The target was ribose 5-phosphate isomerase B.

Target sequence: MRIVIGSDHAGFPLKATIVEHIRSLGHEVHDAGSYDPNPVDFPDIAKTVTSAINEGKAARGVMVCGTGVGASIAANKVKGIRAAVCHDVHSAHQSVEHDDVNVMCIGAQIVGAWLAKDLVTAYLKAEFSTDEDFRRRVRKLAEMDEARR

Starting minibinder sequence: GSSLTEKIYELLQYMRDYFKQNKNVSFEEFLKAFEQESYELFGSVDEDKAEFQARFMYNYYKDYFKRQ

Folding the sequences together gives this model.
Amino acid sequence: MRIVIGSDHAGFPLKATIVEHIRSLGHEVHDAGSYDPNPVDFPDIAKTVTSAINEGKAARGVMVCGTGVGASIAANKVKGIRAAVCHDVHSAHQSVEHDDVNVMCIGAQIVGAWLAKDLVTAYLKAEFSTDEDFRRRVRKLAEMDEARR
Amino acid sequence: GSSLTEKIYELLQYMRDYFKQNKNVSFEEFLKAFEQESYELFGSVDEDKAEFQARFMYNYYKDYFKRQ
């Protein structure tokens, strides 16, 4: 699966470990920045990550920031994106299975490398359910996107 | 030591310094430098993946160093 990963300066130190882990799982991963620990604005990184998904260059994204909260907010402003903050393995898996999340956001100030790898494993192994209840609910999210000015 | 993570950081630092010293570099020259350093660090290069990754970095550094 083609994956895009992005970070601000707070997530930068953890990102290389996550890139290595994604590759070890057999996925193709591309790093959309930032590329050093100097401060950057997370909405700029969110635009790059979400564009790669909407342009069909990546199937899913990962964003690593201080808490992941701002990244999730920024990503969700882009039509076609379903972003979620996931700091436990159950929510990481269910985010895809139930809600077809295509951008997982994690906080480098909240999780260490071990949990981050487990979150990424669960997120990338999960597939969107074929159950009509979940698919109907995700279609309603897409309708909310299309209703935005 | 040269773990995979350390090699990733070395590539990023090299490409940042390369662009900083050559702010008018073309994408084609930037891509060649990316491919050469990737080969030295990792022993192989996938040309399509390298081009896509280098494009992210090139656009990032163009904006970053333009604002500074």

All structures and outcomes were computed rather than measured, with each effect inferred by comparing predicted interfaces.

Trial 1 introduced Ile8Met into helix 1 of the starting design, the initial baseline, where isoleucine only grazed target Ala16, Val19 and Arg23. The variant was expected to be a much weaker binder. It could not be placed reliably on the target, a loss that the sparse original contacts did not explain.

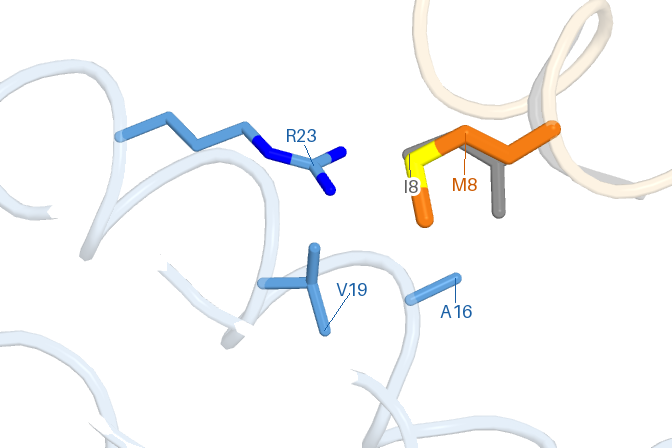
Ile8Met is shown near target Ala16, Val19 and Arg23, with the old side chain gray, the new one orange and target residues blue. In every panel, a dashed line is a polar contact in that particular model; the text goes by what most predictions agree on, which may be fewer bonds.

Trial 2 made Phe56His in helix 3, where the phenyl ring rested against target His30, Ala32 and Thr48. A much weaker binder was expected, and no dependable binding mode emerged. The smaller, more polar ring may have given up packing that this baseline needed.

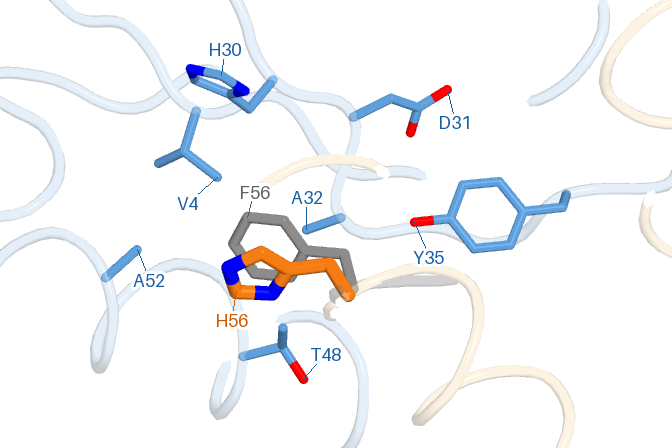
Phe56His is overlaid on the baseline pose near target His30, Ala32 and Thr48.

Trial 3 combined Thr5Ile and Phe52Ile. Binder Thr5, in helix 1, touched target Ala16 and hydrogen-bonded to Glu20, while binder Phe52, in helix 3, lay against target His30 and Lys57. The variant was expected to be a weaker binder, and its placement was uncertain. Isoleucine offered neither a hydroxyl nor a flat ring, and either loss could have mattered.

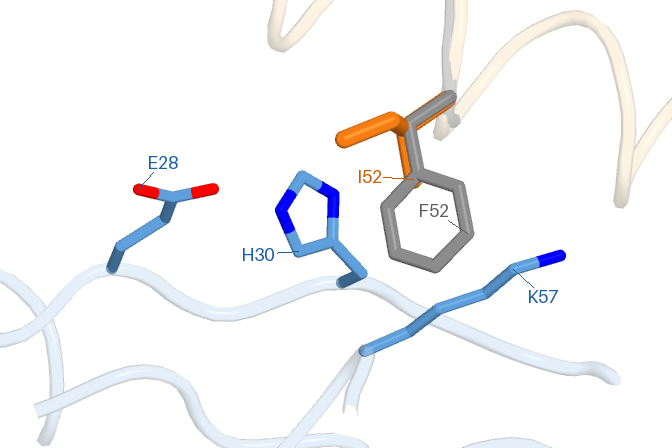
Phe52Ile is overlaid on the baseline pose near target Glu28, His30 and Lys57.

Trial 4 tested Phe52Ile alone, again replacing the ring beside target His30 and Lys57. This was expected to be a much weaker binder, with no reliable pose. A branched side chain probably fitted that surface poorly. The milder loss in trial 3 suggested that Thr5Ile had partly compensated, although no contacts showed how.

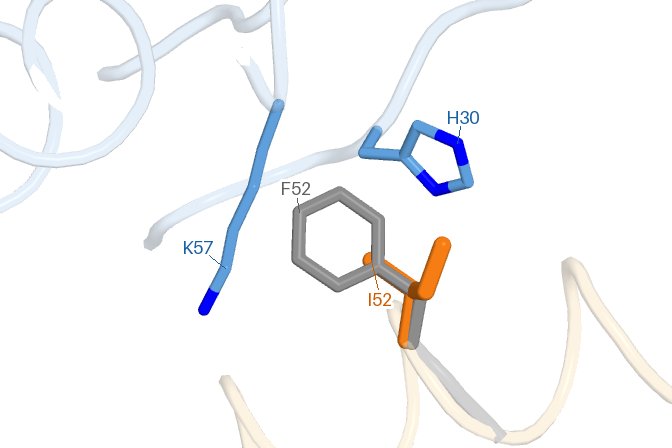
Phe52Ile is shown on the baseline pose with target His30 and Lys57.

In trial 5, Tyr9Trp altered a helix 1 residue that contacted target Phe12 and Ala16 and hydrogen-bonded to the backbone of target Pro13. The expectation was a much weaker binder. No convincing complex was predicted, perhaps because tryptophan was too bulky or could not replace the hydroxyl's bond.

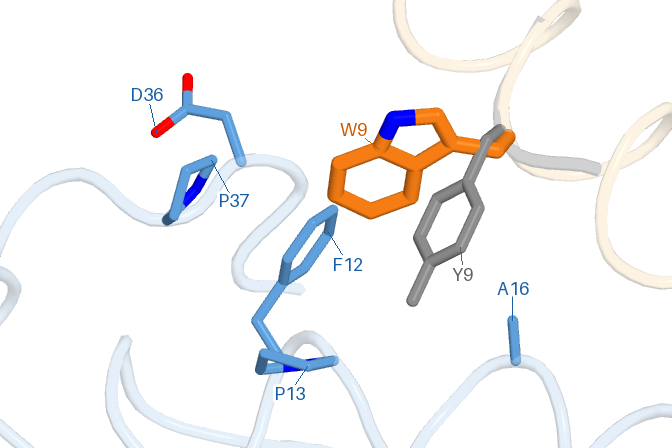
Tyr9Trp is overlaid on the baseline pose near target Phe12, Pro13 and Ala16.

Trial 6 paired Phe52Glu with Gln53Glu in helix 3. The phenylalanine had met target His30 and Lys57. The glutamine had touched target His30 and Asp31, hydrogen-bonding to the Asp31 backbone and to target Tyr35. The pair was expected to give a much weaker binder, and its position was unresolved. Two new carboxylates near target Glu28 and Asp31 may have added repulsion to the loss of ring packing.

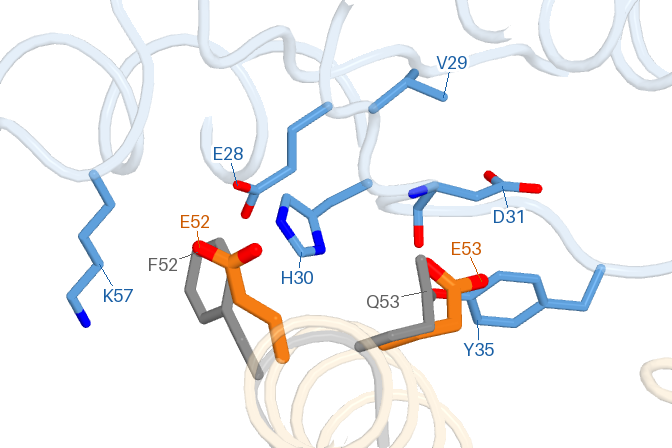
Phe52Glu and Gln53Glu are shown on the baseline pose with target Glu28, His30, Asp31, Tyr35 and Lys57.

Trial 7 made Gln53Lys, replacing the amide that bonded to target Tyr35 and the Asp31 backbone. This variant was expected to be a much weaker binder and lacked a trustworthy pose. The site probably suited a neutral amide, which can both donate and accept hydrogen bonds, better than a charged group.

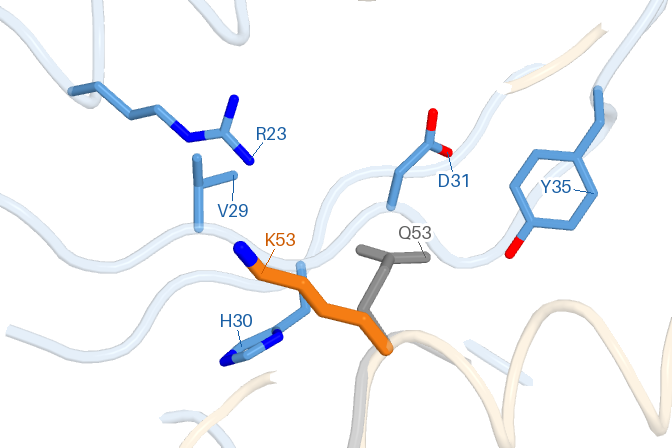
Gln53Lys is overlaid on the baseline pose near target His30, Asp31 and Tyr35.

Trial 8 isolated Phe52Glu, at the contact with target His30 and Lys57. A much weaker binder was again expected, with no settled placement. Any attraction to the target's lysine apparently failed to make up for the missing ring.

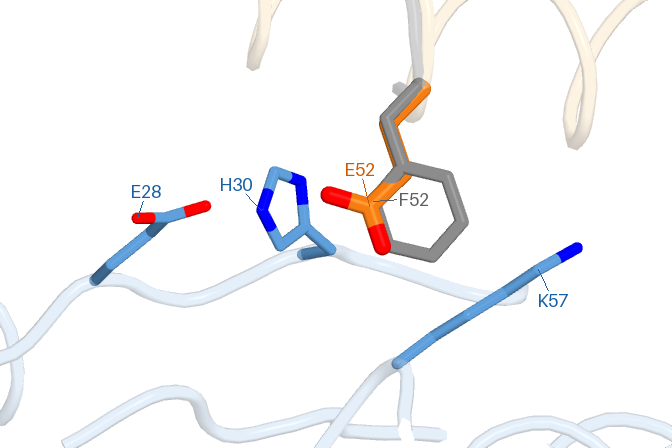
Phe52Glu is shown on the baseline pose with target Glu28, His30 and Lys57.

Trial 9 combined Phe52Tyr, beside target His30 and Lys57, with Arg67Pro, at a helix 3 residue that formed a salt bridge with target Asp44. The result was expected to be a much weaker binder and could not be positioned with confidence. Proline removed the charge and may have distorted the end of the helix, but the added tyrosine hydroxyl could also have contributed.

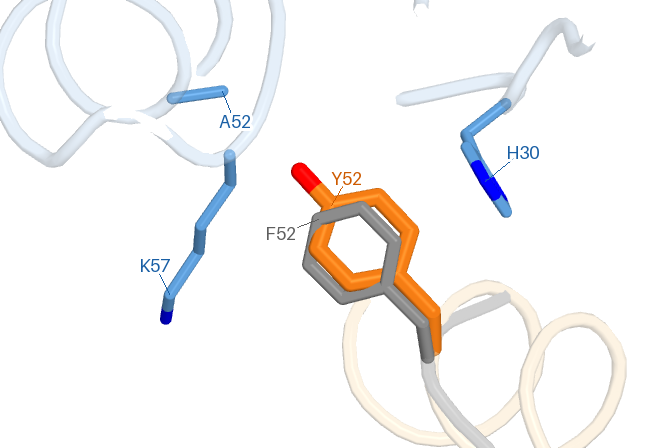
Phe52Tyr is overlaid on the baseline pose near target His30, Ala52 and Lys57.

In trial 10, Tyr60Val replaced a helix 3 ring lying against target loop residues Ser34, Tyr35 and Val40. The variant was expected to be a much weaker binder. Its binding mode was undefined, and valine was probably too short to span this surface.

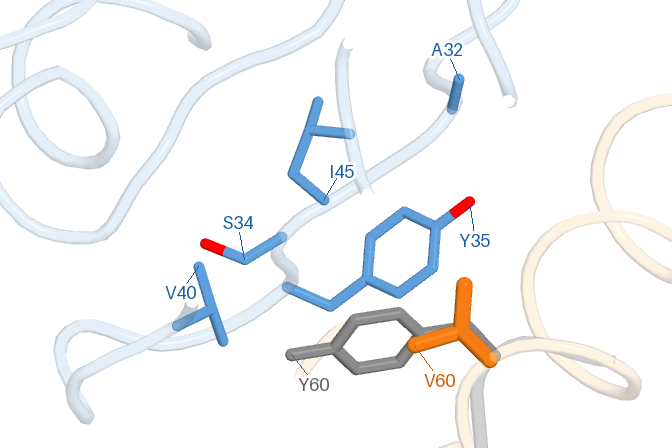
Tyr60Val is shown on the baseline pose with target Ser34, Tyr35 and Val40.

Trial 11 introduced Leu4Asn in helix 1 and Tyr61Ile in helix 3, whose original residues touched target Glu20 and Tyr35, respectively. Together they were expected to yield a much weaker binder, and no reliable complex emerged. Lost aromatic packing or asparagine's low helix propensity could have been responsible.

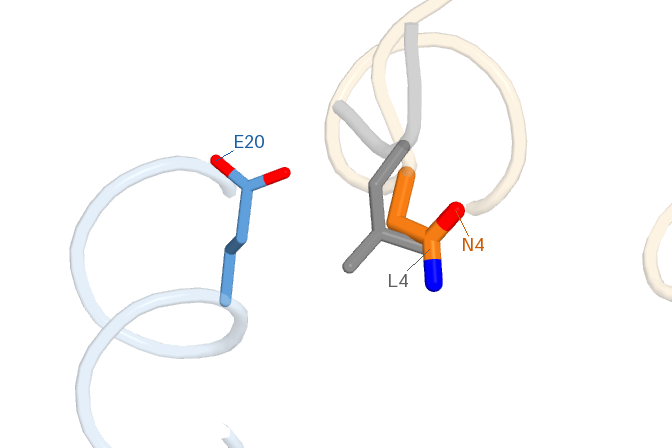
Leu4Asn is overlaid on the baseline pose beside target Glu20.

Trial 12 made Ile8Val and Arg16Asp in helix 1. The isoleucine had brushed target Ala16, Val19 and Arg23, and the arginine had formed a salt bridge with target Asp36. A much weaker binder was expected, so the starting design remained the baseline. The pose was uncertain. Placing one aspartate opposite another plausibly caused repulsion, although the valine's share was unknown.

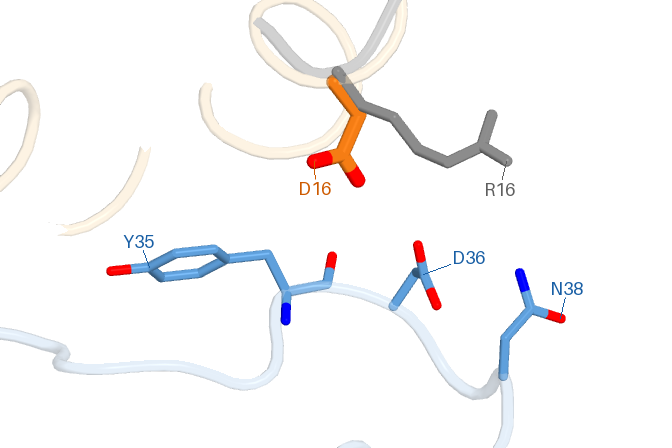
Arg16Asp is shown on the baseline pose with target Tyr35, Asp36 and Asn38.

Trial 13 introduced Lys49Tyr in helix 3, where lysine lay against target strand residues Glu28 and His30. The variant was expected to be a much stronger binder and became the baseline. The tyrosine rested on target His30, and the binder shifted. Binder Ile8 now pressed against target Arg23, and binder Tyr9 left target Phe12 and hydrogen-bonded to Asp31. At target Glu20, binder Leu4 lost contact and binder Thr5 exchanged its hydrogen bond for packing. An aromatic ring against the target's histidine may have seated both helices more favorably.

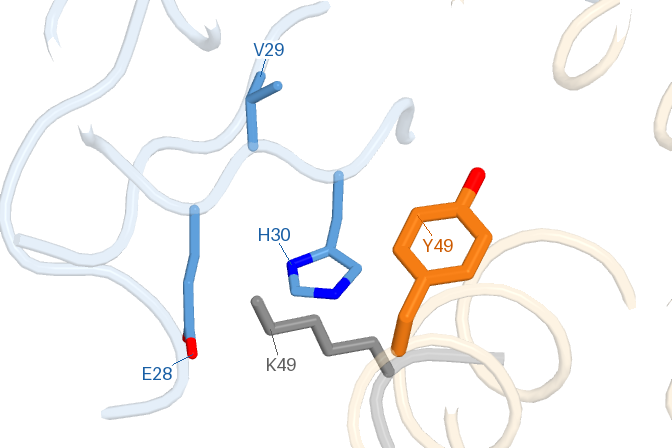
Lys49Tyr is shown with target Glu28, Val29 and His30.

Trial 14 added Ile8Glu and Leu12Tyr to this baseline, at helix 1 positions that contacted target Arg23 and Tyr35, respectively. The combination was expected to be a weaker binder and was not kept. Binder Glu8 formed a salt bridge with target Arg23, while binder Tyr12 touched target Tyr35 and hydrogen-bonded to Asp31. Among other rearrangements, binder Tyr9 lost its bond to target Asp31, and binder Arg16 traded a bond to the target Tyr35 backbone for a salt bridge with Asp36. The new polar contacts may have displaced more useful ones.

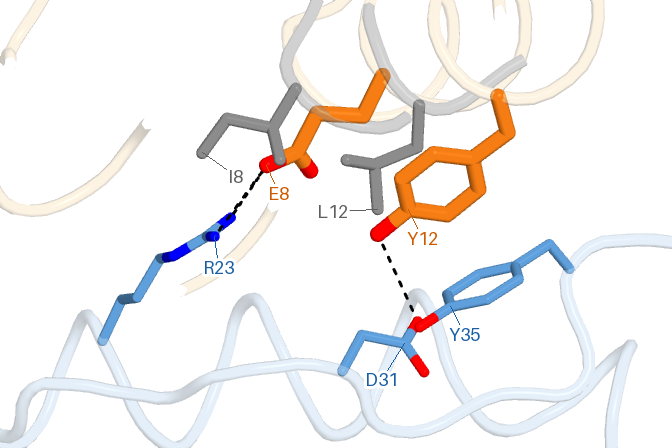
Ile8Glu and Leu12Tyr are shown with target Arg23, Asp31 and Tyr35.

In trial 15, Phe56Thr replaced a ring that now contacted target Val4, His30, Ala32 and Ala52. A weaker binder was expected, and the baseline was unchanged. Of those partners, threonine reached only Ala32. Binder Met57 also lost its backbone hydrogen bond to target Tyr35, and binder Arg55 came close to the like-charged target Lys57. Threonine was probably too small for this largely nonpolar patch.

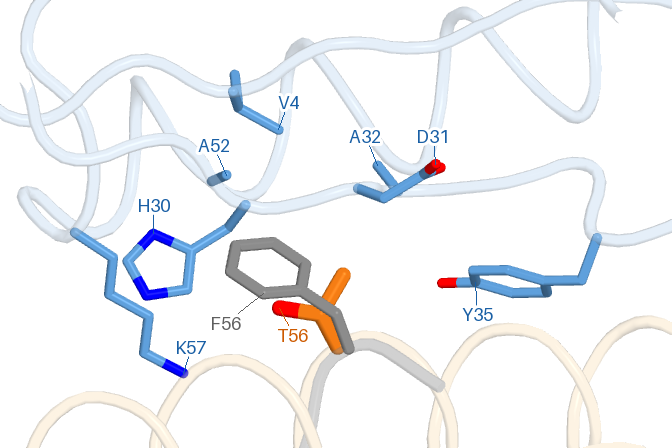
Phe56Thr is shown with target Val4, His30, Ala32 and Ala52.

Trial 16 paired Leu4Glu with Phe56His. The leucine had only skimmed target Arg23, whereas the phenylalanine covered target Val4, His30, Ala32 and Ala52. This variant was expected to be a stronger binder and became the baseline. Binder Glu4 formed a salt bridge with target Arg23, and binder His56 retained contact with target His30 and Ala32. Binder Leu12 reached target Asp31, while binder Thr5 left target Ala16. The salt bridge, or the pose adopted after Lys49Tyr, may have accommodated the histidine that had been costly in trial 2. Neither mutation was tested alone on this baseline, so neither could be credited.

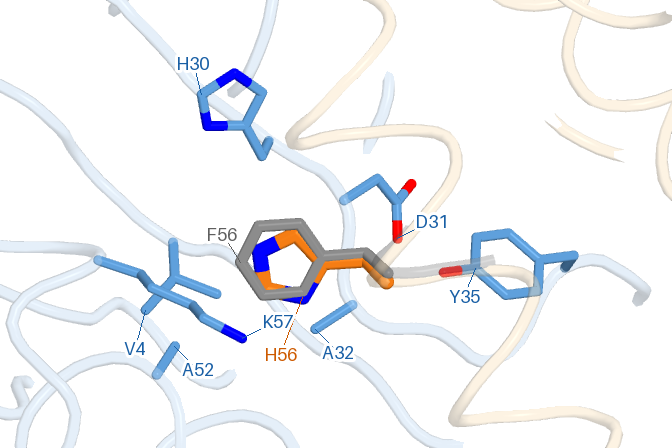
Leu4Glu is not the focus of this view, which shows Phe56His with target Val4, His30, Ala32 and Ala52.

The best design overall carried Leu4Glu, Lys49Tyr and Phe56His. It had a confidently predicted interface and was expected to be a much stronger binder than the starting design.

Final sequence: GSSETEKIYELLQYMRDYFKQNKNVSFEEFLKAFEQESYELFGSVDEDYAEFQARHMYNYYKDYFKRQ

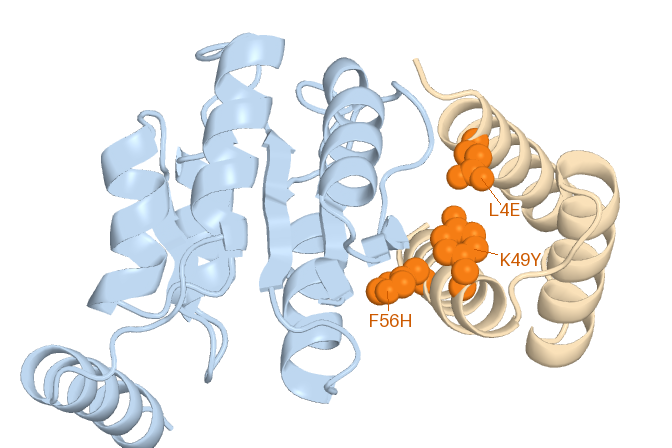
The final complex is shown with the target pale blue, the binder pale orange and the mutated side chains as orange spheres.

The predictions favored aromatic packing from helix 3 around target His30, with tyrosine at binder position 49 and phenylalanine at 52. Position 56 suited a ring, although histidine was favored only alongside binder Glu4 and Tyr49. Binder Gln53 supplied a neutral amide for the target Asp31 backbone, and binder Tyr60 supplied a large ring for the loop around target Tyr35. On helix 1, isoleucine was preferred to methionine at position 8, and tyrosine to tryptophan at 9.

Paired mutations gave less direct support for leucine at binder position 12, tyrosine at 61 and complementary charges: glutamate at 4 facing target Arg23, and arginines at 16 and 67 facing target Asp36 and Asp44. The predictions disfavored replacing interface rings with small or acidic side chains, putting a charge at binder position 53, and adding polar contacts at the expense of existing hydrogen bonds.